Researcher: The target is sorbitol-6-phosphate 2-dehydrogenase from Enterobacteriaceae.

Target sequence: MDQATKWLDLSGKVVIVTGGSMGLGEKMVENLHANGATVVYADLSPNQTFSQCDDITFIKCDVTDKKKLKT

Starting antibody Fv: VH: EVKLVESGGGLVQPGGSRKLSCAASGFDFSSFNMAWVRQAPGKGPEWVAFIWYDGEQKYYADTVTGRFTISRENAKNTLYLEMSSLRSEDTAMYYCARTRLIRGFRVRVDYWGQGTSVTVSS VL: DVVMTQTPLSLPVSLGDQASISCRSSQSLSSSSLRNYLHWYLQKPGQSPKLLIYKNSKRASGVPDRFSGSGSGTDFTLKISRVEAEDLGVYFCSQSYYSPYTFGGGTKLEIK

Here is the predicted structure of the unmutated complex.
Amino acid sequence: MDQATKWLDLSGKVVIVTGGSMGLGEKMVENLHANGATVVYADLSPNQTFSQCDDITFIKCDVTDKKKLKT
Amino acid sequence: EVKLVESGGGLVQPGGSRKLSCAASGFDFSSFNMAWVRQAPGKGPEWVAFIWYDGEQKYYADTVTGRFTISRENAKNTLYLEMSSLRSEDTAMYYCARTRLIRGFRVRVDYWGQGTSVTVSS
Amino acid sequence: DVVMTQTPLSLPVSLGDQASISCRSSQSLSSSSLRNYLHWYLQKPGQSPKLLIYKNSKRASGVPDRFSGSGSGTDFTLKISRVEAEDLGVYFCSQSYYSPYTFGGGTKLEIK
């Protein structure tokens, strides 16, 4: 992690992940955080394993309505 | 409230074995990485072993590798340390420790148990 | 291994004094992100350690604001603005950046 290259170094960045509690979104949150990002993830309910992590913050959001409106 | 209660310590002869247990309550045990940290009398603490929340990754101090095994039973909210081939330098207070993940595999201890004493003496 | 050297080993104080405890790492924690891996613990007499300060300067839950942490590079300081009886015990610094993670040997805060 401390050996992240410039291409993968996200220190000082804040990244928002929708649908971040499970599946692909969960893996994105994990990878972004491991590479230095502060992650804000939005979902209907939190992923409890992220409660042990610094710099990962849950926002409750109905991502289903947003997806419907955008499509 | 977070509680971590260790048991299984005591007096043991060199070359002997012990299994320590830690009963966890007051938090979602299966969501937290856990550790054993020991403190010899009059000295600073020393990390002994670390286990990932799902039990899939384990790490050991060089001083205990091959002799100690960390494990967990998430269904029982219990952390374990199996110790074998014990030496006098293993004499310490052994603490069950809950950790917080800073980034990657880097953590800090955020709660310590009361400890269980292991004394290795002939 | 990274050695965390604490000074003094013993710090006798009168209640109400300001106290200052030093921790020096044998390898630098020089970047601002590396200070996130410097922590302080207090072990009161007869008790297990408790987290006091994390990420160099952040107080753990329930820790009074008379405690403050600062420093960078190799030199880190814990300050207590007005020592109270409940503050007595052994203070440990800790680094969790370089493997293996290490603690200092402790500084005992005691009444003179």
């Amino acid at each position: 992690m401390d050996q992240a290259t410039k291409w993968l170094d996200l220190s000082g960045k804040v990244v928002i992940v929708t649908g971040g509690s499970m599946g692909l979104g969960e893996k994105m949150v994990e990878n972004l955080h491991a590479n230095g990002a502060t992650v804000v993830y939005a979902d209907l309910s939190p992923n409890q394993t992220f409660s042990q992590c610094d710099d990962i913050t849950f926002i409750k959001c109905d991502v289903t309505d947003k997806k419907k409106l955008k499509t | 409230e977070v509680k971590l209660v260790e048991s299984g310590g005591g007096l043991v002869q060199p070359g002997g074995s012990r299994k320590l247990s830690c009963a966890a309550s007051g938090f979602d045990f299966s969501s937290f990485n856990m550790a054993w940290v020991r403190q010899a009398p009059g000295k600073g603490p020393e990390w002994v072993a670390f286990i990932w929340y799902d039990g899939e990754q384990k790490y050991y101090a060089d001083t205990v590798t091959g002799r100690f095994t960390i494990s967990r039973e998430n269904a029982k909210n219990t952390l374990y340390l199996e110790m074998s081939s014990l030496r006098s330098e293993d004499t310490a207070m052994y603490y069950c420790a809950r950790t917080r993940l800073i980034r990657g595999f880097r953590v800090r201890v955020d709660y310590w148990g009361q400890g269980t004493s292991v004394t290795v003496s002939s | 291994d990274v050695v965390m050297t604490q000074t003094p080993l013993s710090l006798p104080v009168s209640l109400g004094d300001q106290a200052s405890i030093s921790c020096r790492s044998s390898q630098s924690l020089s970047s601002s992100s590396l200070r996130n891996y410097l922590h302080w613990y207090l072990q009161k007499p007869g008790q297990s350690p408790k987290l006091l300060i994390y990420k160099n300067s952040k107080r753990a839950s329930g820790v009074p604001d008379r405690f403050s942490g600062s420093g960078s590079g190799t030199d880190f300081t814990l300050k207590i603005s007005r020592v109270e009886a409940e503050d007595l015990g052994v203070y440990f610094c800790s680094q969790s950046y370089y493997s293996p993670y290490t603690f200092g040997g402790g500084t005992k805060l005691e009444i003179k």

Modeller: All structures and outcomes here are computed from structure predictions, not measured in an assay.

Researcher: Numbering each chain sequentially, with H: for heavy, L: for light and no prefix for the target, what does L to I at position H:101 do?

Modeller: It is predicted to bind better and becomes the working design. Both versions of this CDR-H3 residue lie against Q52 and C53 and form backbone hydrogen bonds with Q52 and D54. Isoleucine's branching may favor the extended backbone those bonds need, though the contacts themselves are unchanged.

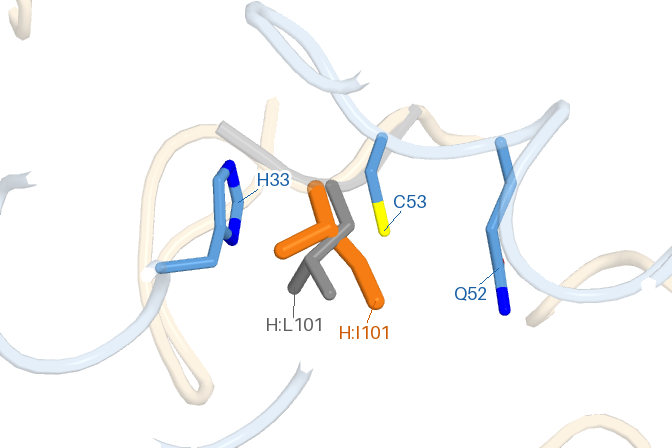
L to I at position H:101 beside H33, Q52 and C53, with the old side chain gray, the new one orange and target residues blue. Each close-up shows one of several predicted models, with close polar atoms joined by dashes; the text follows the consensus of the predictions, so the two can differ.

Researcher: What about W to K at position H:52, V to I at H:109 and S to L at L:99?

Modeller: The predicted effect is positive, and all three join the working design. They sit in CDR-H2, CDR-H3 and CDR-L3, and none holds a steady target contact before or after, so the gain is unexplained.

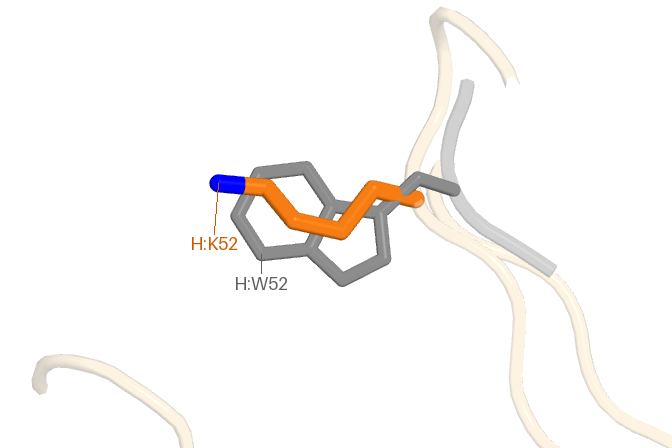
W to K at position H:52, with no target residue close enough to draw.

Researcher: And G to L at position H:104, in CDR-H3?

Modeller: That is computed to be unfavorable, so glycine stays. Leucine rests against A34, which glycine only grazes, but neighboring H:R103 stops packing against D55. The new contact may come at the arginine's expense.

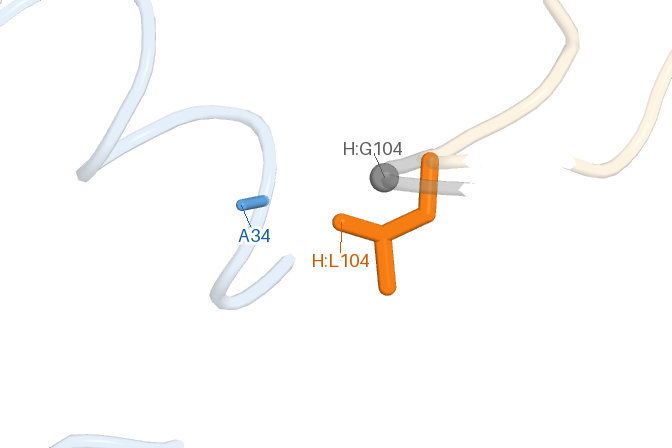
G to L at position H:104, next to A34.

Researcher: How does I to Y at position H:101 fare?

Modeller: It is predicted to bind far worse and is dropped. Tyrosine hydrogen-bonds to H33 but loses the backbone pairing with D54, and the pose shifts. New bonds form to T49, E26 and D2, while H:N33 loses its bond to Q52 and H:R100 its bonds to the S51 and C53 backbone. The ring seems too bulky for a site that accepts leucine and isoleucine.

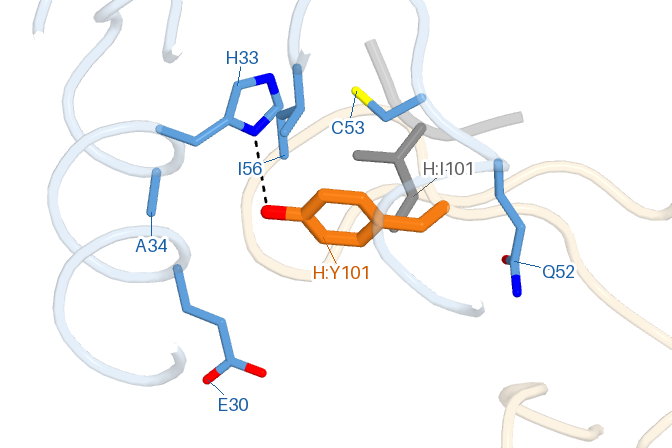
I to Y at position H:101, among E30, H33, A34, Q52, C53 and I56.

Researcher: What about F to Y at position H:105?

Modeller: Predicted binding is about the same, so the working design stands. Tyrosine leans on M1 and D2, whereas this CDR-H3 phenylalanine has no steady partner. Touching the target's N-terminus apparently adds little.

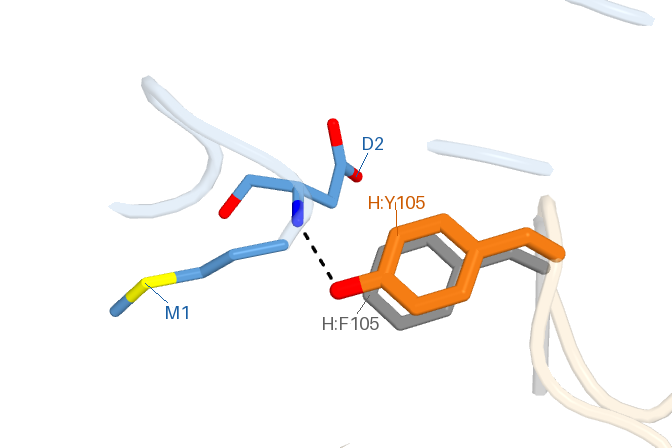
F to Y at position H:105, near M1 and D2.

Researcher: Take S to T at position H:31, F to Y at H:32, G to K at H:104 and K to G at L:55.

Modeller: The set is computed to be unfavorable and is not kept. The two CDR-H1 substitutions preserve contacts with Q48 and Q52, and H:K104 meets A34. However, glycine in CDR-L2 removes salt bridges to D54 and D55, and H:R103 loses a hydrogen bond to H33 and its packing against D55. Those losses are plausible causes, though no substitution is isolated.

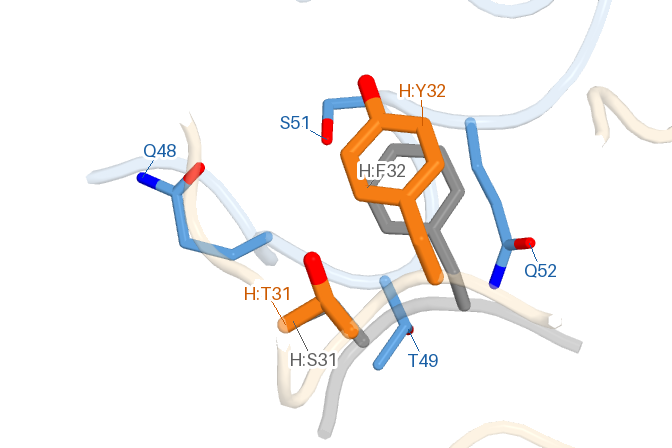
S to T at position H:31 and F to Y at H:32, beside Q48, T49, S51 and Q52.

Researcher: Next is F to W at position H:32, with S to G at L:33, L to G at L:34 and N to G at L:56.

Modeller: This combination is predicted to bind better, and all four enter the working design. The larger ring covers S51 as well as Q52 on the target helix. The replaced light-chain residues have no steady contacts, but now L:G33 brushes S11 and L:S32 hydrogen-bonds to D9. Broader packing or a more flexible CDR-L1 could each contribute.

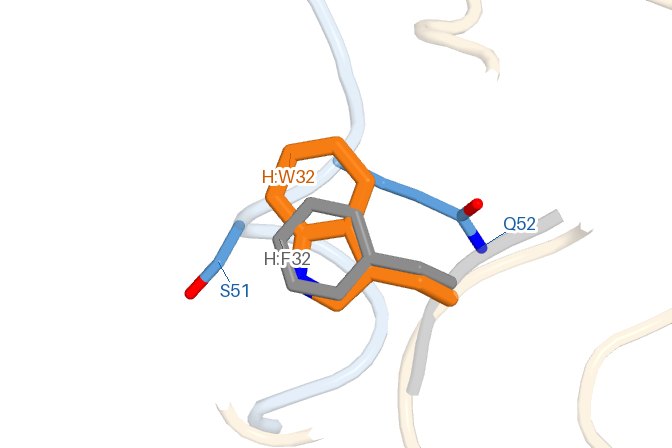
F to W at position H:32, beside S51 and Q52.

Researcher: What does G to D at position H:104 do?

Modeller: The predicted effect is neutral, and glycine remains. Aspartate gains packing against A34 but approaches the like charge of D2, and the two effects may cancel. Unlike with leucine, H:R103 keeps its contacts.

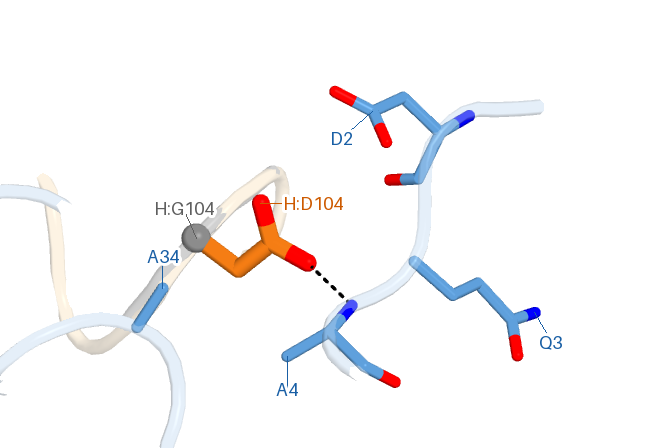
G to D at position H:104, near D2, Q3, A4 and A34.

Researcher: And Y to V at position H:53, R to F at H:103 and S to K at L:32?

Modeller: They are computed to be strongly unfavorable and are discarded. Phenylalanine still lies against H33, G36 and D55, but cannot supply arginine's hydrogen bonds to the H33, G36 and A37 backbone or its salt bridge to D55. Valine gives up CDR-H2's packing against T49, and lysine loses the D9 bond. The arginine's network is probably the largest loss.

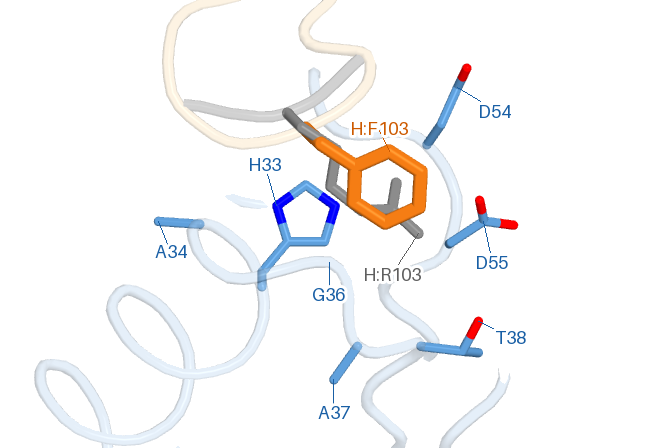
R to F at position H:103, among H33, A34, G36, A37, T38, D54 and D55.

Researcher: What about R to S at position H:100 alone?

Modeller: It is predicted to bind far worse, with no reliable pose, so arginine stays. This CDR-H3 side chain lies along Q52, hydrogen-bonds to the S51 and C53 backbone and forms a salt bridge with D54. Serine lacks both the reach and the charge, which suggests arginine anchors the complex where the helix ends.

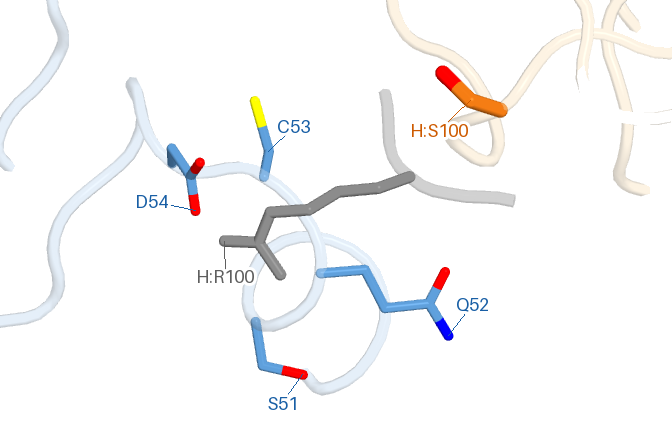
R to S at position H:100, beside S51, Q52, C53 and D54.

Researcher: Consider N to T at position H:33, S to K at L:32 and G to S at L:33.

Modeller: The predicted effect is strongly negative, and none is kept. Threonine retains the backbone bond to Q52 and serine still skims S11, but lysine loses the hydrogen bond to D9. Although L:R35 gains a salt bridge to D55, H:S31 slips off T49, H:W32 off S51, and H:R100 loses its C53 bond. The heavy chain's hold seems to loosen, with no single cause identifiable.

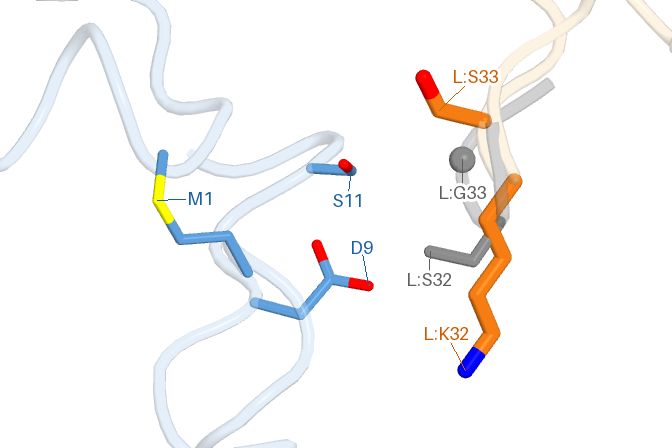
S to K at position L:32 and G to S at L:33, near M1, D9 and S11.

Researcher: How about Y to L at position H:53, R to L at H:100 and R to S at H:103?

Modeller: This variant is predicted to bind much worse and is set aside. H:L53 still meets T49, H:L100 packs along Q52 to D54, and H:S103 bonds to the H33, A34 and G36 backbone. Yet both arginines' salt bridges vanish, as do the bonds from H:100 to S51 and C53 and from H:S31 to Q52. Packing and a new L:R35 bridge to D55 apparently cannot compensate.

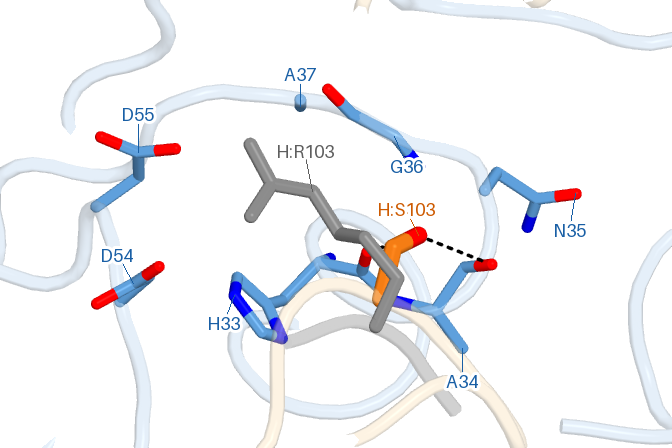
R to S at position H:103, among H33, A34, N35, G36, A37, D54 and D55.

Researcher: What does K to Y at position L:55 do?

Modeller: It is computed to be unfavorable, so lysine remains. Tyrosine touches and hydrogen-bonds to D54 but forfeits the salt bridges to both D54 and D55. Even with L:R35 now pairing with D55, this acidic loop seems to prefer a positive charge at L:55.

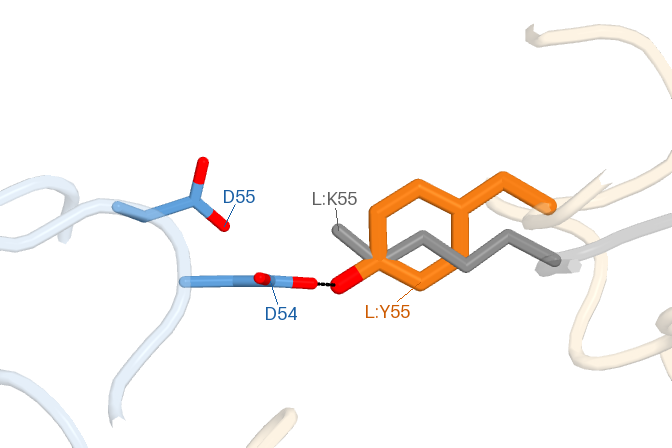
K to Y at position L:55, beside D54 and D55.

Researcher: Now D to E at position H:28, N to P at H:33, R to T at H:103 and G to L at H:104.

Modeller: The predicted effect is sharply negative, with no dependable pose, and the working design is unchanged. H:D28 only grazes Q48, so it may matter least. Proline could distort CDR-H1 where it bonds to Q52, threonine cannot reproduce arginine's network, and the leucine is already unfavorable alone.

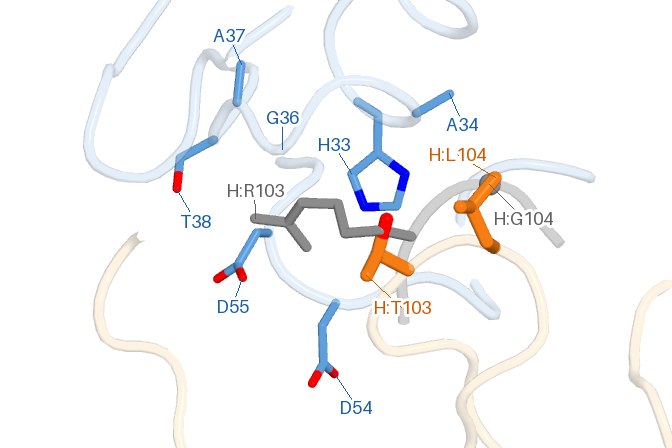
R to T at position H:103 and G to L at H:104, near H33, A34, G36, A37, T38, D54 and D55.

Researcher: And Y to Q at position H:53, R to Q at H:100, G to F at H:104 and S to T at L:31?

Modeller: These are predicted to bind far worse and are left out. The complex has no trustworthy pose, so new contacts are unknown. Losing H:R100's charge is a likely contributor, while removing the ring against T49 and adding one near A34 may also matter. L:S31 has no steady contact to lose.

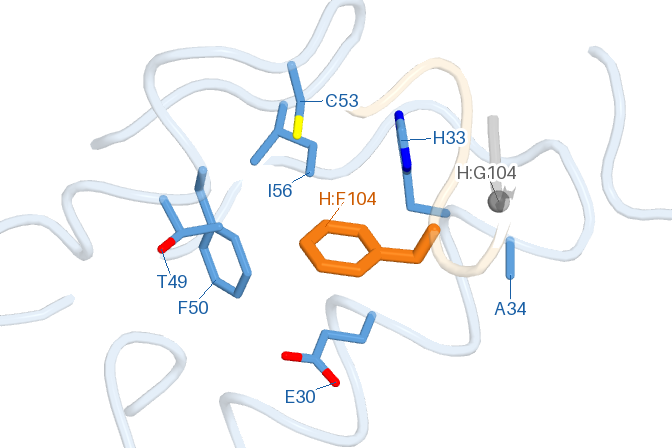
G to F at position H:104, among E30, H33, A34, T49, F50, C53 and I56.

Researcher: What about S to N at position L:32?

Modeller: Computed binding hardly changes, and serine stays. Its hydrogen bond to D9 gives way to a glancing contact, and L:K55 stops packing against D54, apparently at little cost.

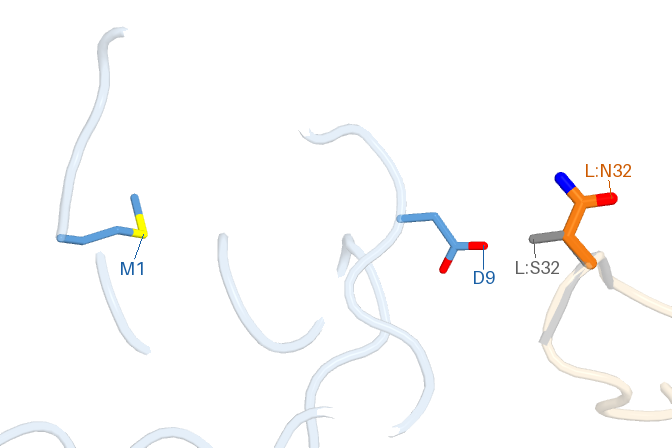
S to N at position L:32, near M1 and D9.

Researcher: And S to Q at position L:32?

Modeller: The predicted effect is again neutral, leaving the working design as it is. Glutamine also merely brushes D9, suggesting that serine's hydrogen bond is dispensable.

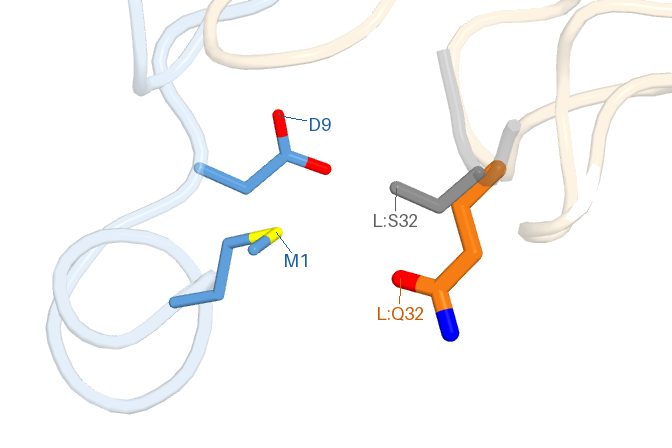
S to Q at position L:32, near M1 and D9.

Researcher: What about N to D at position H:33, R to D at H:100 and G to W at L:33?

Modeller: They are computed to be highly unfavorable, give no credible pose and are not kept. Aspartate at H:100 would face D54 with a like charge in place of a salt bridge. Another acid near Q52 and a large ring near S11 may add to the cost.

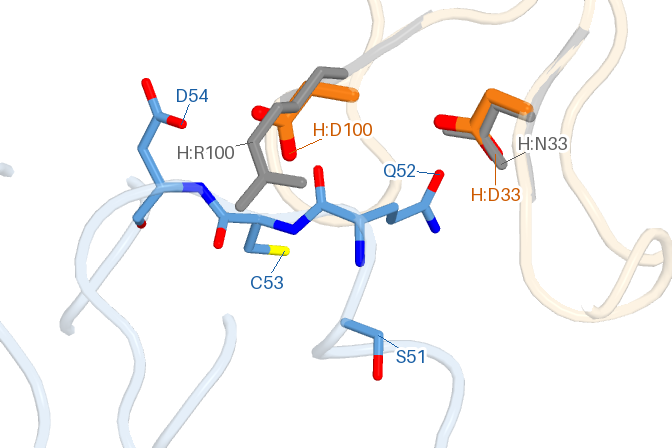
R to D at position H:100 and N to D at H:33, laid onto the earlier pose beside S51, Q52, C53 and D54.

Researcher: Which design is best overall, and what does this target want?

Modeller: The best combines H:W32, H:K52, H:I101, H:I109, L:G33, L:G34, L:G56 and L:L99. It is predicted to bind far better than the start, with a confidently modelled interface.

Final sequence: VH: EVKLVESGGGLVQPGGSRKLSCAASGFDFSSWNMAWVRQAPGKGPEWVAFIKYDGEQKYYADTVTGRFTISRENAKNTLYLEMSSLRSEDTAMYYCARTRIIRGFRVRIDYWGQGTSVTVSS VL: DVVMTQTPLSLPVSLGDQASISCRSSQSLSSSGGRNYLHWYLQKPGQSPKLLIYKGSKRASGVPDRFSGSGSGTDFTLKISRVEAEDLGVYFCSQSYYLPYTFGGGTKLEIK

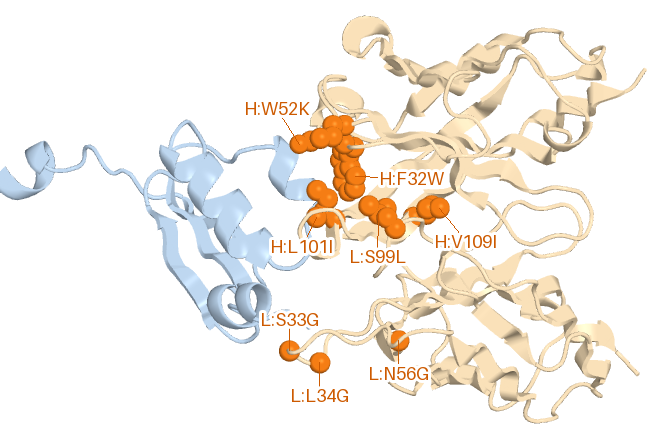
The final complex, with the target pale blue, the binder pale orange and side chains that differ from the start as orange spheres.

Modeller: The predictions favor positive side chains around D54 and D55, supplied by H:R100, H:R103, H:R108 and L:K55. The arginines at H:100 and H:103 also bond to the target backbone, and every variant replacing either is predicted to bind far worse, though only H:100 is changed alone.

They also favor a branched aliphatic residue at H:101, preferably isoleucine, pairing its backbone with Q52 and D54. H:S31, H:W32, H:N33 and H:Y53 cover the helix from Q48 to Q52, although tryptophan's own contribution is not isolated. L:32 tolerates neutral polar side chains, and H:105 accepts phenylalanine or tyrosine.

The predictions argue against tyrosine at H:101, large side chains at H:104, and trading the salt bridges to the acidic loop for packing.